# An antibody Fv against a winged helix-turn-helix protein

The starting design was an antibody Fv seated against a largely helical face of its target, the ArnR1-like winged helix-turn-helix domain-containing protein from Listeria grayi. Every structure and binding effect described here was computed, and none was measured.

Target: MLDELKCIMLLSIEAGIQPLASNQSEIAANFPHISFTEGDITKTVSFLKGKNFILEEDQHFRLTAKGNEVVKRIKKARDFM

Starting design: VH: QVQLQQSGPELVRPGASVKMSCKASGYNFTRYYMHWVKQRPGQALEWIGMIKPSNGEITLNQKFRGKATLNVDKSSNTAYMQLSSLTSEDSAVYYCARDNYLDFYWGQGTTLTVSS VL: DIQMTQSPASLSASVGETVTITCRASENIDDDLTWYQQKQGKSPQLLVYNADLLEEGVPSRFSGSGSGTQFSLKINSLQPEDFGGYFCQHNYDRPLTFGGGTKLEVK

Computed backbone of the complex, before any changes:
Amino acid sequence: MLDELKCIMLLSIEAGIQPLASNQSEIAANFPHISFTEGDITKTVSFLKGKNFILEEDQHFRLTAKGNEVVKRIKKARDFM
Amino acid sequence: QVQLQQSGPELVRPGASVKMSCKASGYNFTRYYMHWVKQRPGQALEWIGMIKPSNGEITLNQKFRGKATLNVDKSSNTAYMQLSSLTSEDSAVYYCARDNYLDFYWGQGTTLTVSS
Amino acid sequence: DIQMTQSPASLSASVGETVTITCRASENIDDDLTWYQQKQGKSPQLLVYNADLLEEGVPSRFSGSGSGTQFSLKINSLQPEDFGGYFCQHNYDRPLTFGGGTKLEVK
């Protein structure tokens, strides 16, 4: 049960964009039809960490092995229409 | 909120064809694959296939080639499945389901009864 | 095709008991295993995705485990609303396949 923002955040991290409030504009530029707030980023990061899709080292987020598998499934399912 | 509203129950004779519908609302219809699944009592659910609503591309389970035909109408946000040359083995509940990445979002099902 | 072998096909238990349902995949599916509950006459309802991730709103007495080819759904301290059908599904490769289902009945 991933909503669109959770999928976007995982894809952004895979693409090298850190899921930080300061990067909201860069994240939004890659997904221009999706509205979200800086608070939405924080909540989404907390969810993704809690599910072990991402981990934080030295204030830097990266995908876990489980997160990488989820990204593969997202890409297969969405086919980025 | 996401909804998949399937057409009503069908009672048909062997040899006929039937077309059932799945009307989507509450999301961007073209961004998600639509799947079709067959459920008979006492048997495992069977994946029929999927359709990419943006361009109509179909991936069909080889078991259902010649039996099932999938289509979409983007203007009405509706997916369709037609079943041909019906036999008693086609009596089942048929679901449409949106591919929700890690799981499915399921419609309510359409019951098909093929009776001689 | 990847075959999903689910067991048991039926199971009788009492409220308060703990039960385990299993699914075996004929080849590796990593953690691409989903568990659904299905009440008679109703559409499937998501319980667990990605093998061990509990869907929001699902009681914590449900848990999933496993990876590769061996997976389990455990229900602790059964409640009256837990009786019904359960099945697993993979979406690792095409065609998608489902476990044969488990009917969980009150003893």

Numbering runs sequentially along each chain. Binder residues carry the label VH or VL, and unlabelled residues belong to the target.

In the starting model, CDR-H3 supplied much of the nonpolar contact: VH Tyr101 lay against Cys7, Ile74, Ala77 and Arg78, and VH Leu102 against Val70 and Arg73. Around them, salt bridges joined VH Arg31 to Glu4, VH Lys52 to Asp79, VL Asp32 to Arg73 and VL Asp52 to Lys66. Some like charges also sat close together, including VL Arg94 and Lys76.

## CDR-H3 near Val70 and Arg73

The first candidate changed VH Leu102 to Asp and VH Asp103 to Leu, and was predicted to impair binding. The original leucine had rested on Val70 and Arg73, whereas the aspartate had only grazed Met1. The variant could not be placed reliably, so its contacts were unknown. A charge facing nonpolar Val70 was a plausible cost, though neither mutation was tested alone.

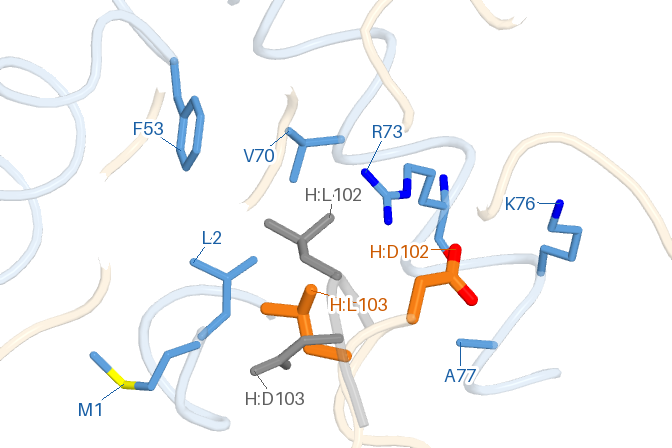
VH Leu102 to Asp and VH Asp103 to Leu, laid onto the earlier pose near Met1, Val70 and Arg73, with old side chains gray, new ones orange and target residues blue. In every panel, a dashed line is a polar contact in that particular model; the text goes by what most predictions agree on, which may be fewer bonds.

Changing VH Asn28 to Thr, VH Asp103 to Thr and VH Phe104 to Ala was expected to reduce affinity. Apart from the light touch of VH Asp103 on Met1, these positions had made no lasting contact, and the variant's placement was uncertain. The contacts did not explain this result.

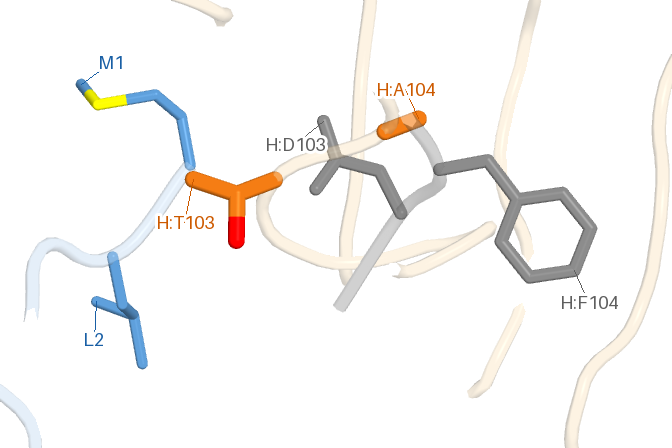
VH Asp103 to Thr and VH Phe104 to Ala, laid onto the earlier pose beside Met1 and Leu2.

The next candidate combined VH Leu102 to Val, VL Leu53 to Met and VL Tyr92 to Gln, and it was predicted to impair binding. It altered the residues lying on Val70, Arg73 and Phe53, along with one whose backbone hydrogen-bonded to Lys76. No dependable pose emerged. The shorter valine may have reached Val70 less well, but the three effects could not be separated. The starting design remained the best design so far.

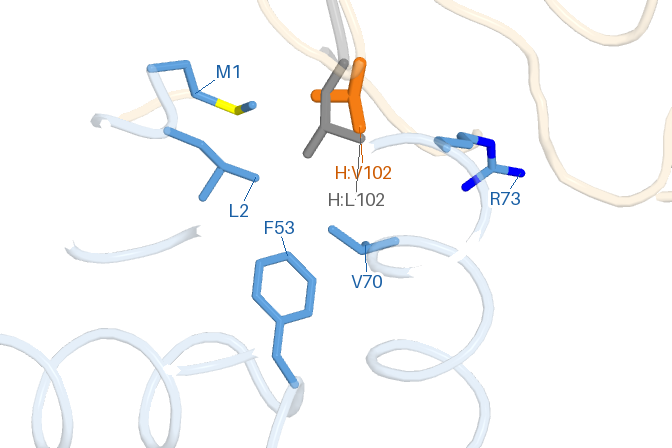
VH Leu102 to Val, shown with Phe53, Val70 and Arg73.

## The VL loops along Arg73 and Lys76

Together, VL Asp31 to Ser, VL Arg94 to Tyr and VL Leu96 to Phe were predicted to improve binding, and all three were carried forward. VL Asp31 had skimmed Lys66, Glu69 and Arg73. Neither the new serine nor the tyrosine held a steady contact, and the phenylalanine only just reached Arg73. Removing the positive charge beside Lys76 may have relieved repulsion. The gain came even though VL Asp32 lost its packing and salt bridge with Arg73.

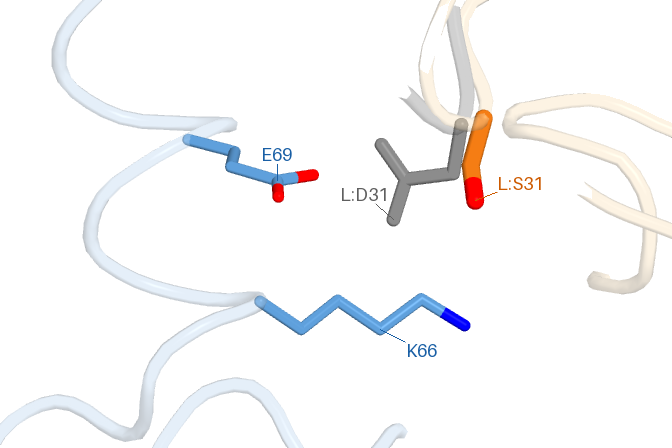
VL Asp31 to Ser, beside Lys66 and Glu69.

On that background, VL Asp32 to Ala was expected to enhance affinity, and it was kept. The aspartate no longer had a steady partner, whereas alanine settled against Arg73, to which VL Asn50 and VL Asn91 gained hydrogen bonds. Arginine has a hydrocarbon stem as well as a charged tip, so a small nonpolar neighbour may have fitted beside it while leaving room for polar partners.

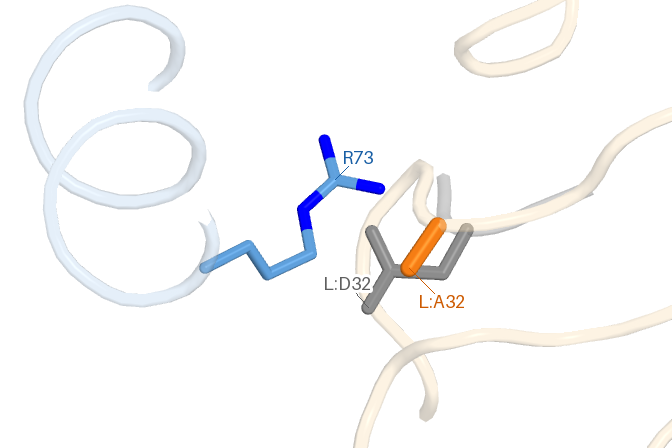
VL Asp32 to Ala, next to Arg73.

## From Arg73 to Asp79 and the target's amino terminus

A candidate carrying VH Tyr33 to Pro, VH Asp99 to Phe and VL Asn91 to Asp was predicted to improve binding and became the best design so far. The tyrosine had lain on Ala77, while the proline met Asp79. The phenylalanine found no steady partner where the aspartate had brushed Ala77. At VL position 91, a hydrogen bond to Arg73 became a salt bridge, a reasonable source of the gain.

The whole Fv also shifted, however. CDR-H1 gained hydrogen bonds to Glu4 and His33, while the salt bridges from VH Arg31 to Glu4 and VH Lys52 to Asp79 were lost. No single mutation could take the credit.

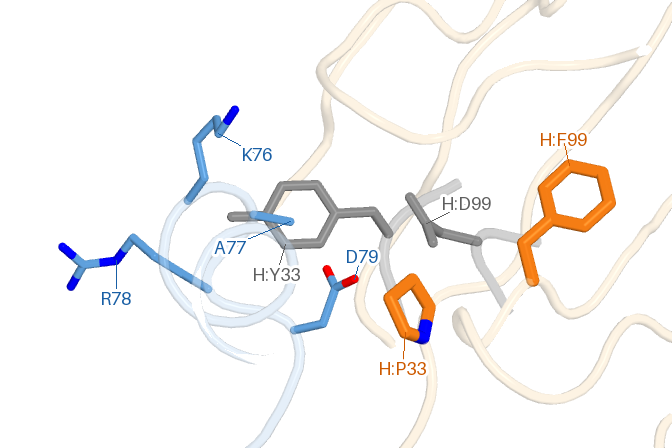
VH Tyr33 to Pro and VH Asp99 to Phe, with Lys76, Ala77, Arg78 and Asp79.

VH Phe104 to Asp was expected to reduce affinity sharply. The phenylalanine had made no steady target contact. Aspartate did touch Met1, but the pose moved and VH Asn28 lost its hydrogen bonds to Glu4 and His33. The ring may have supported the loop from within the Fv, one way for a residue to matter without touching the target.

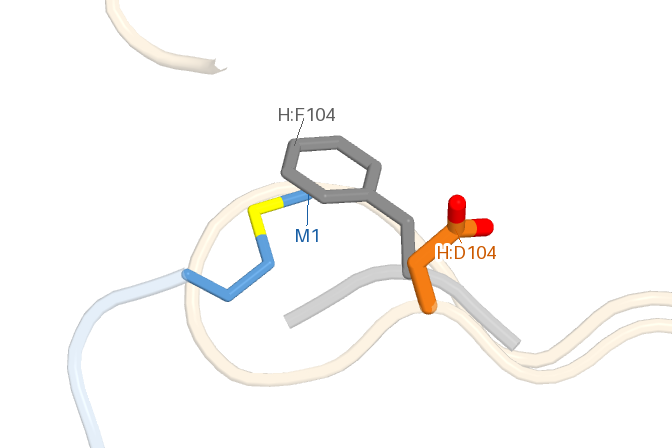
VH Phe104 to Asp near Met1, with the old binder laid onto the new pose.

## The VH loops near His33, Lys6 and Asp79

The combination of VH Asn28 to Arg, VH Ser54 to Lys and VH Asp103 to Ser was predicted to impair binding. Arginine leaned on His33 but lacked the asparagine's hydrogen bonds, and VH position 54 had no steady contact before or after. By this stage VH Asp103 lay against Asp3 and formed a salt bridge with Lys6, whereas serine merely grazed Met1. The lost polar contacts probably outweighed any relief from removing a negative charge beside Asp3.

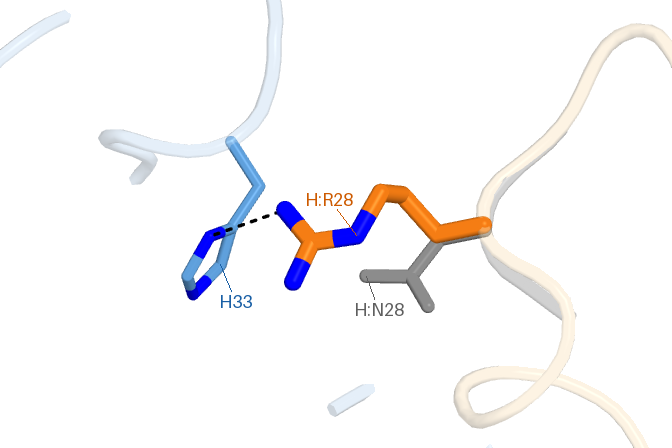
VH Asn28 to Arg beside His33, with the old binder laid onto the new pose.

With VH Lys52 to Leu, predicted binding was about the same, and the mutation was not kept. Lysine had hydrogen-bonded to the backbone of Ala77 and Arg78, while leucine rested against Asp79. The new packing seemed roughly to repay the lost bonds.

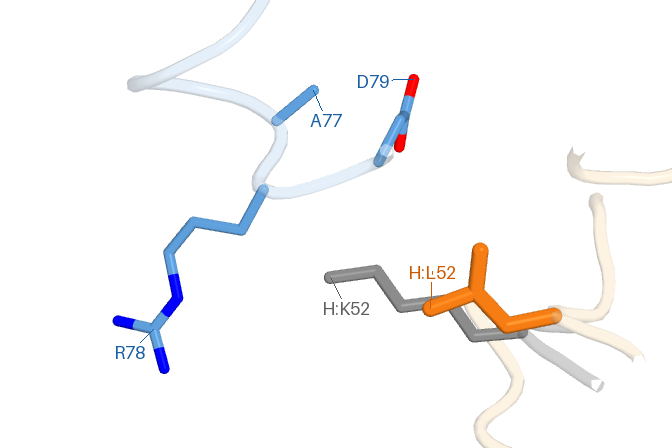
VH Lys52 to Leu, with Ala77, Arg78 and Asp79.

## The VL edge near Phe53 and Lys72

Two conservative mutations, VL Asp30 to Glu and VL Leu53 to Ile, were expected to enhance affinity, and both were retained. Glutamate kept the salt bridge with Lys72 and stayed close to the like-charged Glu69. Isoleucine preserved the contacts with Lys51 and Phe53 and added Lys66, suggesting that its branching suited this patch. Across the interface, VH Arg31 regained its salt bridge with Glu4, so part of the benefit may have been indirect.

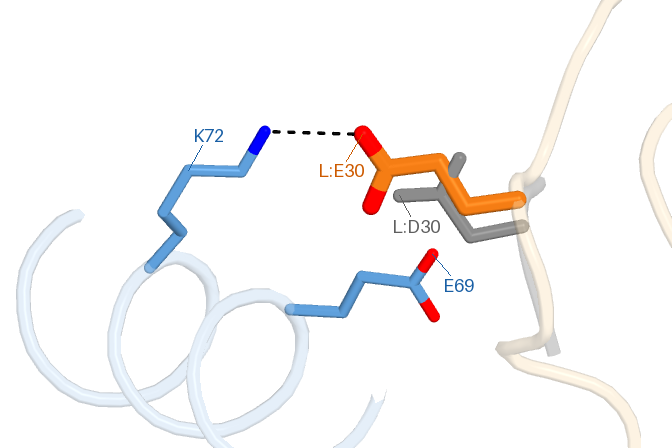
VL Asp30 to Glu, beside Glu69 and Lys72.

## CDR-H3 near Cys7

VH Asn100 to Gly was predicted to improve binding and joined the best design so far. Asparagine had only brushed Cys7, and glycine made similarly faint contact with Cys7 and Phe80. The clearer changes lay in CDR-H1, where VH Arg31 traded His33 and Ile34 for Ile8 and the backbone of Pro32, and VH Tyr32 came to rest on Phe80. Glycine's small size and backbone freedom may have let the neighbouring loops settle more favorably.

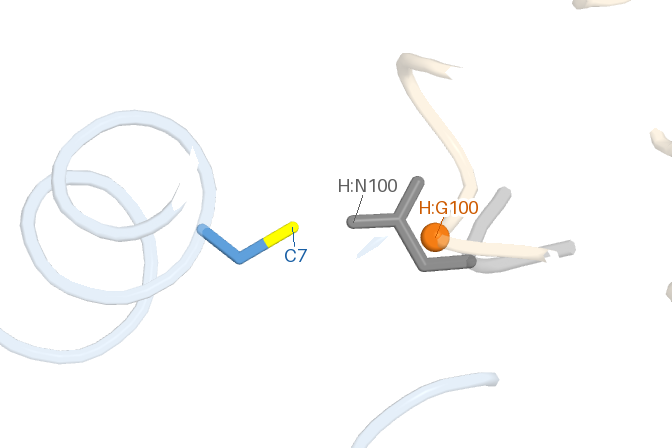
VH Asn100 to Gly, next to Cys7.

## CDR-L3 against Lys76 and Ala77

Changing VL Tyr94 to Trp was expected to reduce affinity greatly. Tyrosine by now lay on Ala77, and tryptophan touched both Ala77 and Lys76. New salt bridges appeared in VL, but VH Arg31 lost its hold on Glu4 and Ile8. The larger ring apparently gained local contact at the expense of the opposite side of the interface.

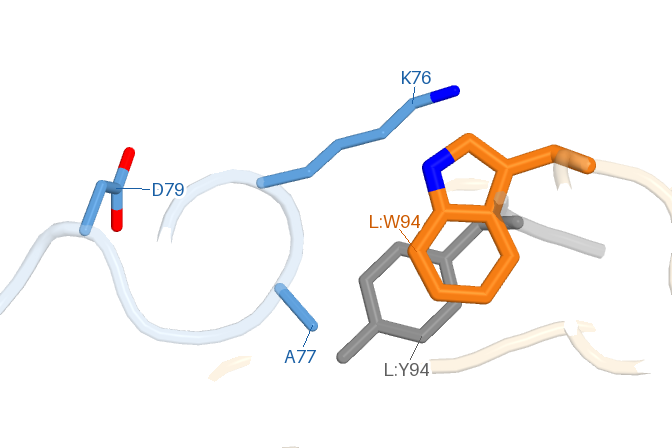
VL Tyr94 to Trp, with Lys76, Ala77 and Asp79.

At the adjacent position, VL Asp93 to Glu was predicted to impair binding severely. Aspartate had rested against Lys76, and the longer glutamate formed a salt bridge with it. Yet VH Arg31 again lost its bridge to Glu4, along with its contacts to Ile8 and Pro32. An attractive new charge pair seemed insufficient to pay for that disturbance.

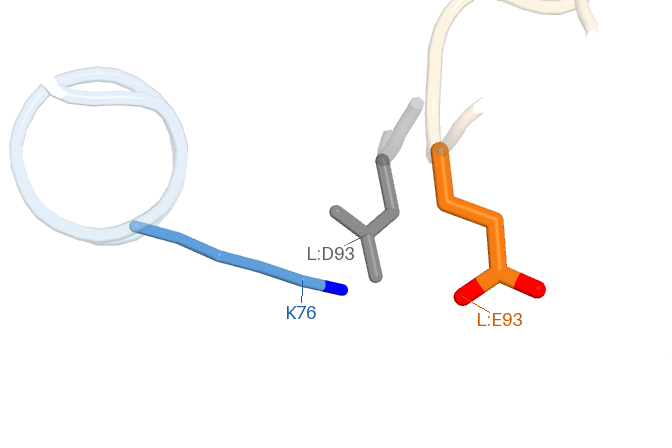
VL Asp93 to Glu, beside Lys76.

## The target's first helix and Phe80

A candidate with VH Arg31 to Leu, VL Ser31 to Thr and VL Tyr94 to Ile was expected to reduce affinity by a wide margin. Arginine had engaged Glu4, Ile8, Pro32 and Phe80, while leucine, whose side chain offers neither charge nor hydrogen bonds, met only His33. Threonine, like the serine, made only glancing contacts. VL position 94 moved from Ala77 to Phe80 as the pose shifted. Losing the arginine was a likely cause, although this candidate did not isolate it.

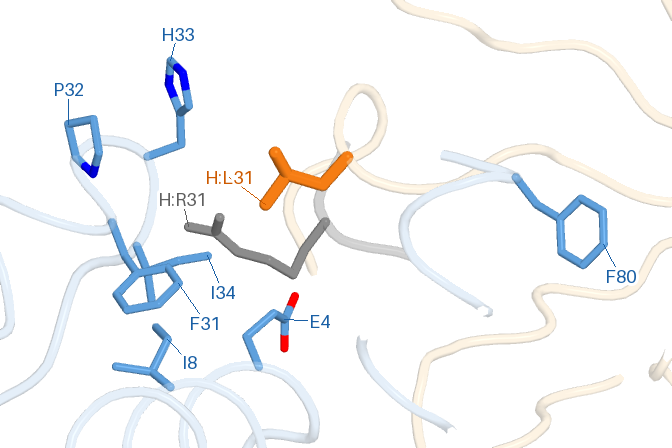
VH Arg31 to Leu, with Glu4, Ile8, Pro32, His33 and Phe80.

Introduced together, VH Asp103 to His, VH Tyr105 to Met and VL Tyr94 to Phe were predicted to impair binding greatly. The aspartate's salt bridge with Lys6 gave way to faint histidine contacts with Met1 and Leu2. Methionine lay on Met1 and lacked the hydrogen bond that VH Tyr105 had made to Asp3. The phenylalanine met Phe80 instead of Ala77, the pose moved, and VH Arg31 lost Ile8, Pro32 and Phe80. Removing polar links to the first helix may have let the Fv slide, though the VL mutation could also have contributed.

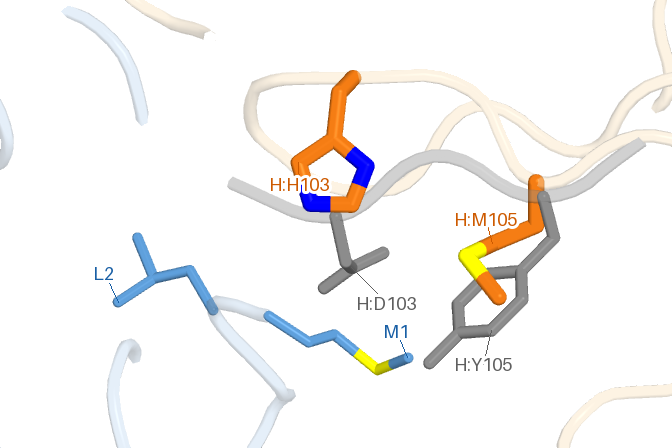
VH Asp103 to His and VH Tyr105 to Met near Met1 and Leu2, with the old binder laid onto the new pose.

## The interface as a whole

The best design overall was the candidate that introduced VH Asn100 to Gly. It also carried VH Tyr33 to Pro, VH Asp99 to Phe, VL Asp30 to Glu, VL Asp31 to Ser, VL Asp32 to Ala, VL Leu53 to Ile, VL Asn91 to Asp, VL Arg94 to Tyr and VL Leu96 to Phe. It was predicted to bind far better than the starting design, and its interface was modelled with confidence.

Final design: VH: QVQLQQSGPELVRPGASVKMSCKASGYNFTRYPMHWVKQRPGQALEWIGMIKPSNGEITLNQKFRGKATLNVDKSSNTAYMQLSSLTSEDSAVYYCARFGYLDFYWGQGTTLTVSS VL: DIQMTQSPASLSASVGETVTITCRASENIESALTWYQQKQGKSPQLLVYNADILEEGVPSRFSGSGSGTQFSLKINSLQPEDFGGYFCQHDYDYPFTFGGGTKLEVK

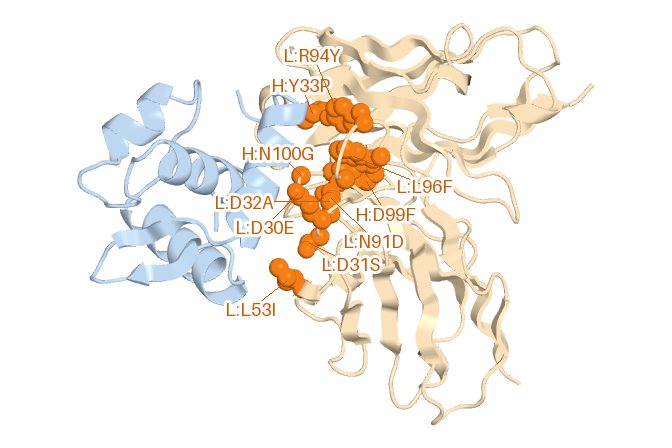
The final complex, with the target pale blue, the binder pale orange and side chains that differ from the start as orange spheres.

The predictions favored a nonpolar centre, with an aromatic ring at VH Tyr101 against Ile74 and Phe80, and an aliphatic side chain at VH Leu102 against Cys7, Phe53 and Val70. Along the first helix, they favored polar partners: VH Arg31 for Glu4, VH Arg98 and VH Tyr105 for Asp3, and VH Asp103 for Lys6. VH Lys52 paired with Asp79, although leucine served about as well when tried.

In VL, the favored design met the target's positive charges with acids: VL Glu30 for Lys72, VL Asp52 for Lys66, VL Glu56 for Lys51 and VL Asp91 for Arg73. VL Ile53 covered Phe53, and VL Tyr94 covered Ala77. The clearest single-mutation gains came from small residues, VL Ala32 and VH Gly100.

The predictions argued against aspartate in place of VH Phe104, tryptophan in place of VL Tyr94 and glutamate in place of VL Asp93. Replacing VH Arg31, VH Leu102 or VH Asp103 also fared poorly, though only combinations were tried. Above all, they favored keeping both sides of the interface seated over gaining one extra local contact.